Researcher: The target is a DUF3617 family protein from Bradyrhizobium, possibly just one domain of it: MKSGRFFLTCALVAGGASNVGAAPAKVSGSTALALAGVIAPLSPDLSGAEKKAVAMLFAANSDIPYKKTIVVTADRIVCRTGNVDITMRNCEVTFGKTVKTVNGSTANEIFATEVLAGIPADGAAGSNFESLTRLSCTIDPNAIRQKDGSGADCTFQPGN

The starting minibinder has 93 residues: DDELMRKTREFAEIFTEGLFKEHGLDYSEALERVEDVFDKAKNPKDLIRKMKKEIRKIEREIKKSKDPKERHKLIVLAAVLAVLVISLEVLLS

A model of the two together, with the target as the first chain:
Amino acid sequence: MKSGRFFLTCALVAGGASNVGAAPAKVSGSTALALAGVIAPLSPDLSGAEKKAVAMLFAANSDIPYKKTIVVTADRIVCRTGNVDITMRNCEVTFGKTVKTVNGSTANEIFATEVLAGIPADGAAGSNFESLTRLSCTIDPNAIRQKDGSGADCTFQPGN
Amino acid sequence: DDELMRKTREFAEIFTEGLFKEHGLDYSEALERVEDVFDKAKNPKDLIRKMKKEIRKIEREIKKSKDPKERHKLIVLAAVLAVLVISLEVLLS
Repeated sequence: MKSGRFFLTCALVAGGASNVGAAPAKVSGSTALALAGVIAPLSPDLSGAEKKAVAMLFAANSDIPYKKTIVVTADRIVCRTGNVDITMRNCEVTFGKTVKTVNGSTANEIFATEVLAGIPADGAAGSNFESLTRLSCTIDPNAIRQKDGSGADCTFQPGN
Repeated sequence: DDELMRKTREFAEIFTEGLFKEHGLDYSEALERVEDVFDKAKNPKDLIRKMKKEIRKIEREIKKSKDPKERHKLIVLAAVLAVLVISLEVLLS
């Protein structure tokens, strides 16, 4: 099995599906939780309480004071690799009219989770590429805390 | 905080196994690497620092690896550590 082909064809673009369309890609379970978890802290649309609730799912695994479904969205992620060192990436994450720029290890962390979700990760040094658009994740804190197998689902349009 | 460290470790072990299984990958080596980081960490801030160091090491290993299966495992491990770092930073801020 070749990882590059696996990532691209298994990204739920429905590469094996007979129906052609622009259907969003979909991930669930631990993959979706990881993707939502790295984006949530950047979101201007989430309250501090929501951001802490998401973080507690990963780090504290304790009773979560926030009981409602948390929705994490991002309109667009564009990442650029560094010219000299791939660990010097930066990414722009767009939330409506707000753009957040991250770089260094934070950008590399976002990039790793996007690759895990099957979003294209390869690019020449110094190039921009659109990693995804229309990201929408839902996180059910109660379902994850109760270990019912899935607490997160994401849909997105993969980039190139 | 010893309790934060313990709870984060419990989640990290479950999350590593789960994420690797979702991708059809053997998790035993990755789990050992995760556990080693926790074994060496003295407190939550030190844990963050050590996880970030491990992520940088993994990224260099990915760059050097010519084996697609090994690269896939390394990418998944980086994602595990990434979400933990980000989450701990939120909780400690």

Where does it sit?

Modeller: Its first and fourth helices cover a largely helical target surface that includes A34, F58, A59 and L116, while its third reaches target N108 and I86. All structures and outcomes here are computed predictions, plausible but untested by measurement.

Researcher: What happens with the binder replacements K7->W and A79->M?

Modeller: The variant ranks worse. W7 keeps lysine's contact with target A60 and adds N61, while M79 adds target A34 to T113 and L116. However, binder L19, I55 and L84 each lose a contact, so the extra bulk may disturb the surrounding fit.

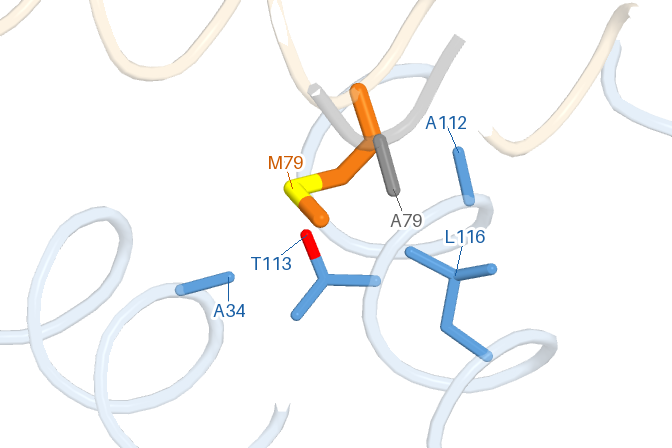
A79->M beside target A34, T113 and L116, with the old side chain gray, the new one orange and target residues blue. Only one of the repeated predictions is pictured each time, with dashes for its possible hydrogen bonds; the text goes by what most predictions agree on, which may be fewer bonds.

Researcher: And I86->Q with L91->Q in the binder?

Modeller: Predicted binding is sharply reduced. Binder I86 originally rests on target V38, P41 and E109, and L91 on target A55, M56 and A59. With the glutamines, no reliable placement emerges, plausibly because polar amides suit these mostly nonpolar patches poorly.

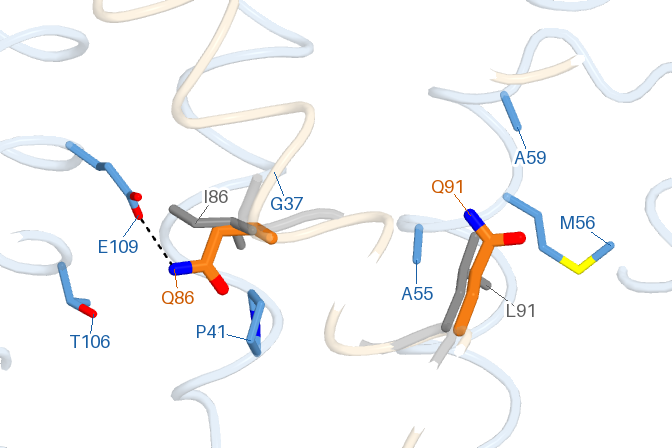
I86->Q and L91->Q with target P41, A55, M56, A59 and E109.

Researcher: How about K7->R and K63->A?

Modeller: This ranks better and becomes the working design. R7 keeps the contact with target A60 and adds a hydrogen bond to its backbone, something arginine's several donors suit. A63 gives up lysine's contact with target I86. Either replacement could be responsible.

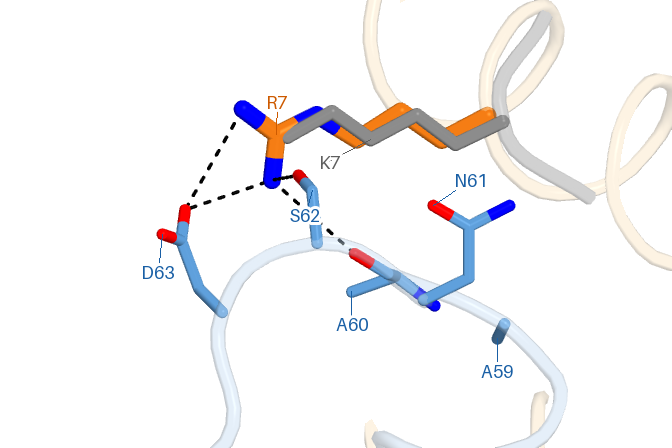
K7->R near target A60 and N61.

Researcher: What do L4->R and V83->A do?

Modeller: Computed binding goes down steeply. L4 only grazes target A59, and R4 finds no lasting partner. V83 touches target A34 and F58, but alanine reaches only F58, perhaps leaving a hollow. Binder T8 also loses its backbone-to-backbone hydrogen bond with target A59.

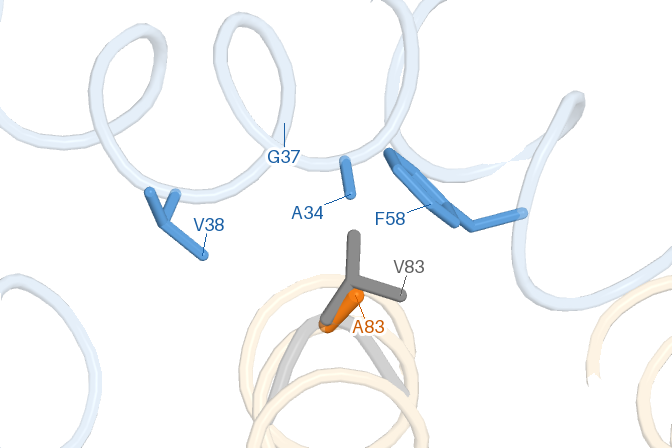
V83->A with target A34 and F58.

Researcher: What about G18->N with A78->Y?

Modeller: The pair is predicted to improve binding and is carried forward. Where A78 merely brushes target A112, tyrosine spreads across target I86, N108, E109 and A112. N18, like the glycine, hardly meets the target. The ring filling spare room is the likelier explanation, though neither replacement is isolated.

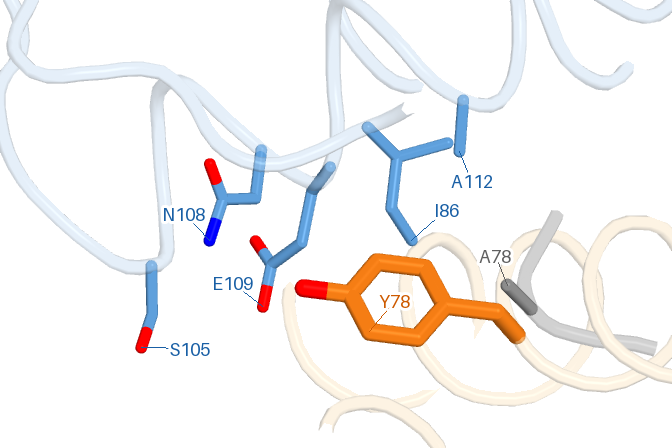
A78->Y with target I86, N108, E109 and A112.

Researcher: And E22->Y with I75->M?

Modeller: That ranks far worse. E22 hydrogen-bonds to target S30 and T31, including their backbones, at the start of a helix, where free amide groups welcome a carboxylate. Y22 loses those bonds and lies against target V27, A117 and G118 as the binder shifts. M75 trades target V115 and L116 for F111 and A121.

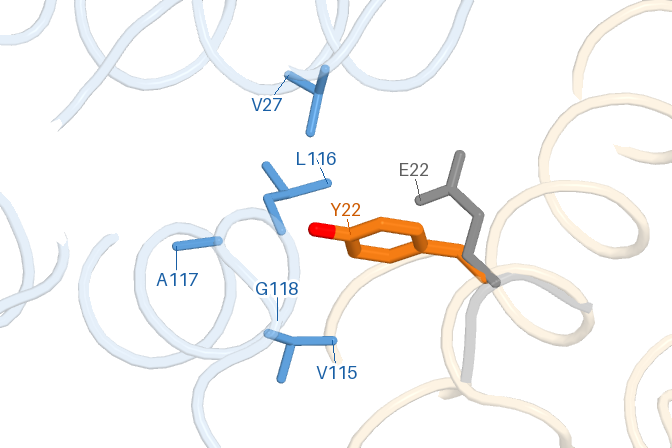
E22->Y near target V27, A117 and G118, with the old binder laid onto the new pose.

Researcher: How do H23->N and A79->V fare?

Modeller: Predicted binding is improved, making this the working design. Alanine at 79 touches only target L116 at this stage, whereas valine reaches A112 and T113 too. N23 loses histidine's hydrogen bond to target T31 and only skims L116. Snugger nonpolar packing at 79 may outweigh that loss.

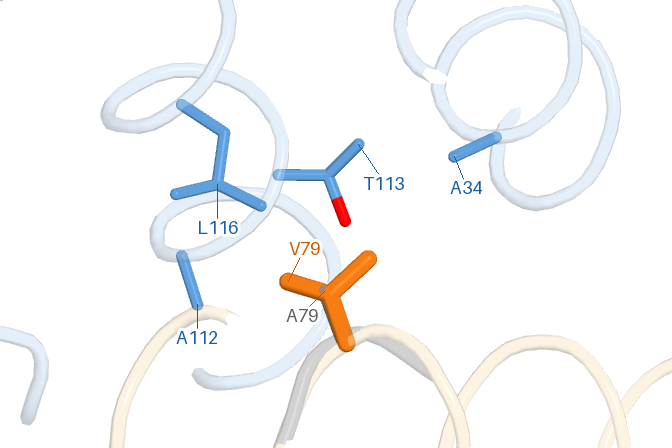
A79->V with target A112, T113 and L116.

Researcher: What comes of E22->D and L91->D?

Modeller: They are predicted to impair binding severely. D22 retains the hydrogen bonds to target S30 and T31 but no longer rests against G29 and S30. D91 loses target A55 and scarcely reaches M56 and A59. A charge on that nonpolar patch is probably costly, though the shorter acid at 22 may contribute.

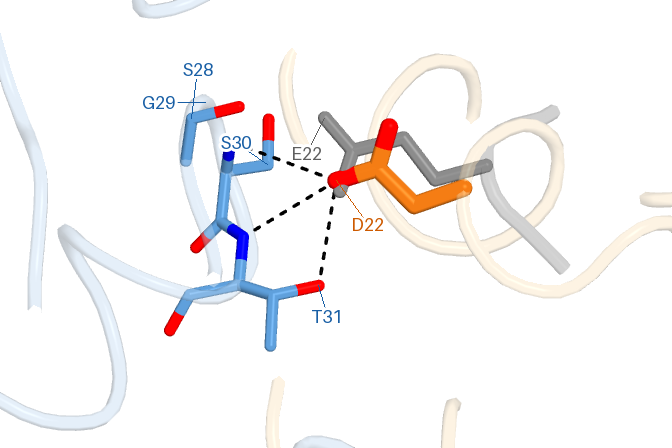
E22->D with target G29, S30 and T31.

Researcher: And R7->K with E59->S?

Modeller: Predicted binding is essentially unchanged, so the working design stays. K7 touches target A60 as arginine does and adds a salt bridge to target D63, while S59 loses glutamate's hydrogen bond to target N108. These effects may cancel, or both may be minor.

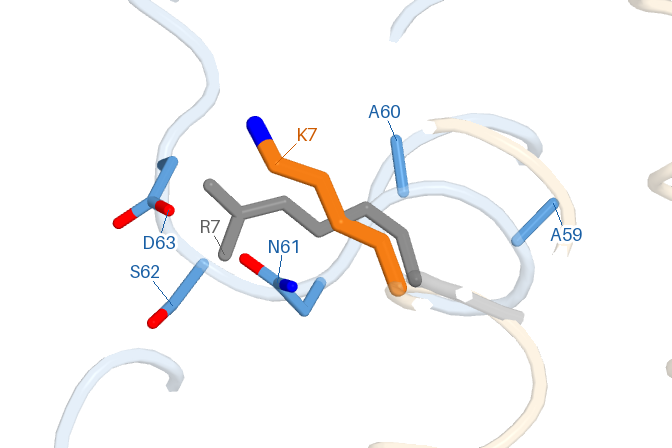
R7->K with target A60 and D63.

Researcher: What about I75->L and L88->Y?

Modeller: The ranking is about level, and neither is kept. L75 still touches target L116, exchanging target I86 for A112 and V115. Y88 sits on target A59 as leucine does. Both seem to offer comparable packing.

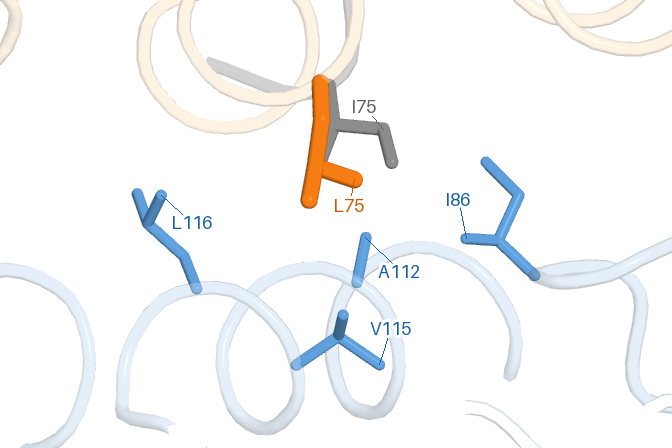
I75->L with target I86, A112, V115 and L116.

Researcher: How about N23->H and V76->T?

Modeller: Computed binding holds roughly steady, and the working design stands. Histidine regains its hydrogen bond to target T31 and its fuller contact with L116. T76, shaped like valine, still meets target L116. The restored bond brings no evident net gain in this pairing.

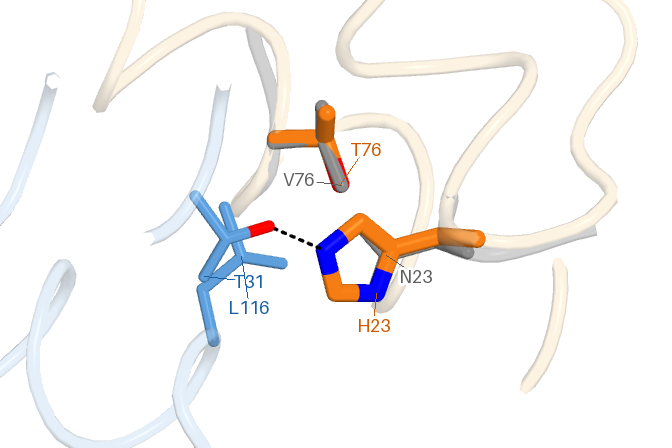
N23->H and V76->T with target T31 and L116.

Researcher: And E10->G with R71->Y?

Modeller: This variant ranks worse. Two salt bridges disappear, binder E10 with target K147 and binder R71 with target D85. Glycine makes no stable contact, and tyrosine only grazes target D85 and I86. Lost charge pairing is a likely cause, and glycine may also loosen the helix.

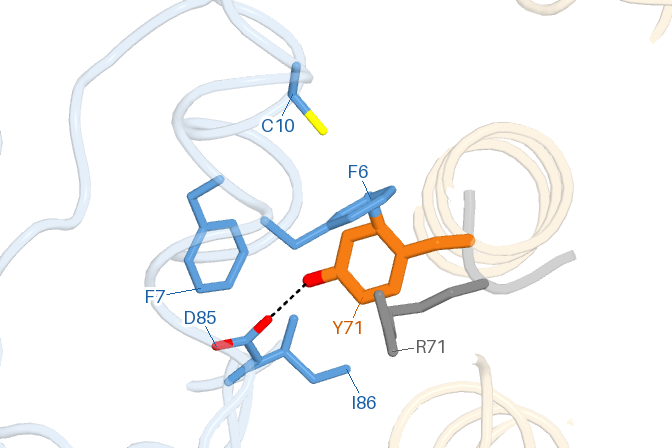
R71->Y near target D85 and I86.

Researcher: What do E22->W and L88->V give?

Modeller: A large drop in predicted binding. W22 has a hydrogen bond to target T31 but lacks glutamate's bonds to the backbone of S30 and T31. The shorter V88 loses leucine's contact with target A59, and binder F15 loses target F58. Both replacements could matter.

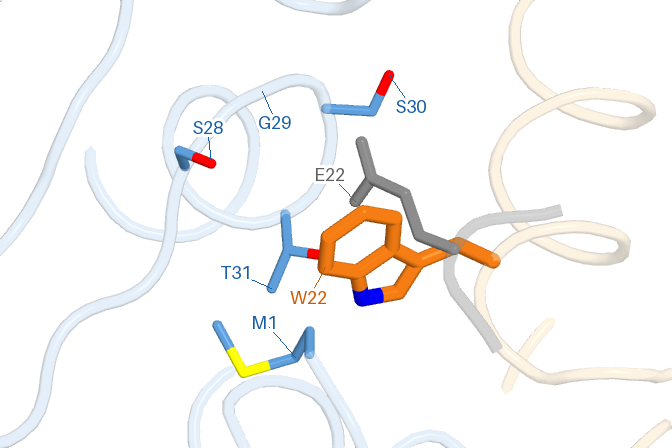
E22->W with target G29, S30 and T31.

Researcher: And L19->N with I62->K?

Modeller: Computed binding goes down a long way. L19 spans target S30, T31 and L116, whereas asparagine keeps only S30. K62 loses isoleucine's contact with target I86, and binder I75 comes away from target I86 and L116. The polar side chains appear to undo a connected stretch of packing.

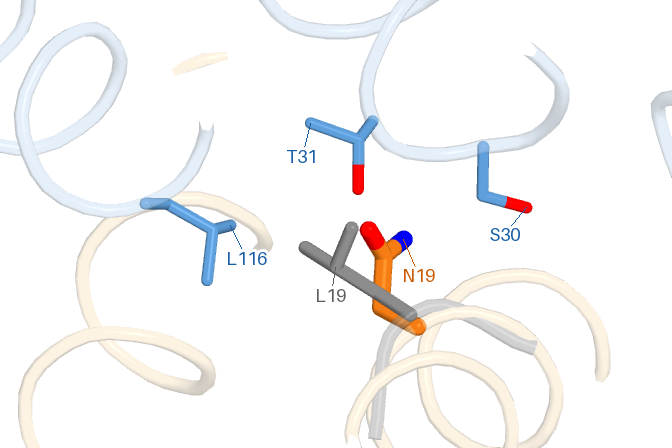
L19->N with target S30, T31 and L116.

Researcher: How do V79->T and L88->F compare?

Modeller: They rank worse than the working design. T79 keeps target T113 and L116 but loses A112, while F88 stays on target A59. Since tyrosine at 88 is tolerated in another pairing, I suspect threonine's hydroxyl, placed where valine offers a methyl.

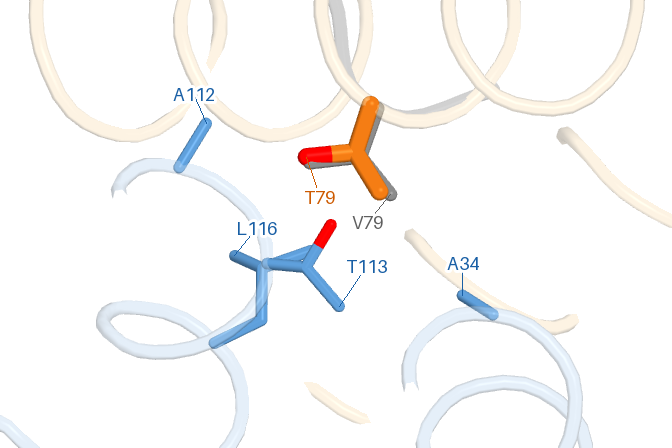
V79->T with target A112, T113 and L116.

Researcher: What about E22->R and L84->F?

Modeller: Predicted binding is reduced. R22 forfeits glutamate's hydrogen bonds and only brushes target V27, T31, L116 and A117. F84 adds target A59 to F58, but the binder shifts and its L19 leaves target S30 and T31. A positive charge probably suits that helix start poorly.

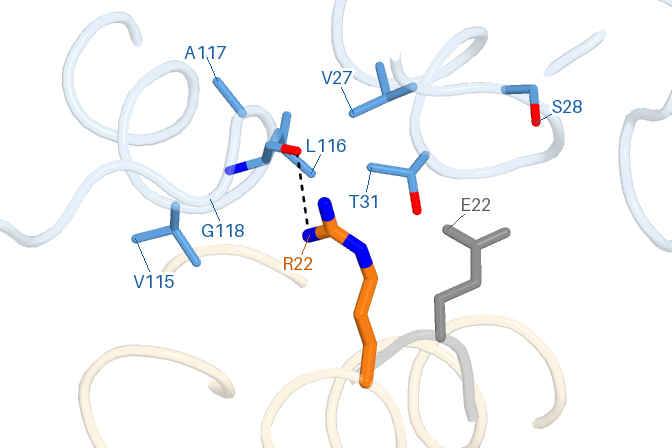
E22->R near target V27, T31, L116 and A117.

Researcher: Which design is best overall?

Modeller: The one carrying K7->R, G18->N, H23->N, K63->A, A78->Y and A79->V. It ranks far better than the start and has a confidently predicted interface: DDELMRRTREFAEIFTENLFKENGLDYSEALERVEDVFDKAKNPKDLIRKMKKEIRKIEREIAKSKDPKERHKLIVLYVVLAVLVISLEVLLS

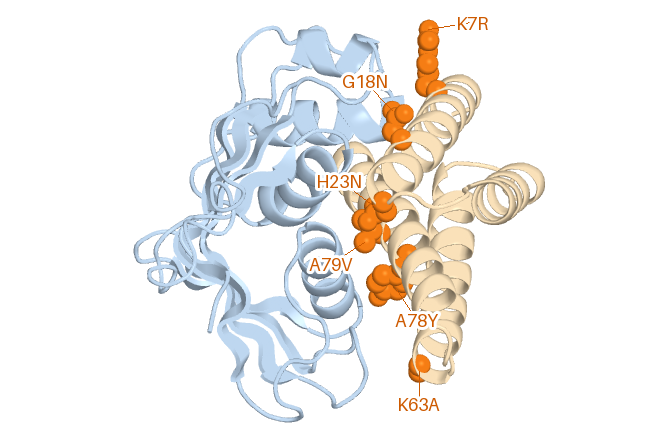
The whole final complex, with the target pale blue, the binder pale orange and side chains that differ from the start as orange spheres.

Researcher: What does this target want from a binder?

Modeller: The predictions favor a broad nonpolar face with a few well-placed charges, though paired replacements leave individual contributions uncertain. Binder F11, F15, V83 and L84 gather around target F58, L19 reaches target L116, and binder I86, V90 and L91 cover the patch from target V38 to A59. Tyrosine at binder 78 and valine at 79 appear to suit the surface around target A112.

They also favor binder E22 against the backbone of target S30 and T31, E10 opposite target K147, and R71 opposite target D85. Binder positions 23, 59, 75 and 76 look more flexible. The changes to avoid, on these predictions, are polar side chains at binder 19, 62, 86 or 91, alanine at 83, methionine or threonine at 79, and any of the tested substitutes for glutamate at 22.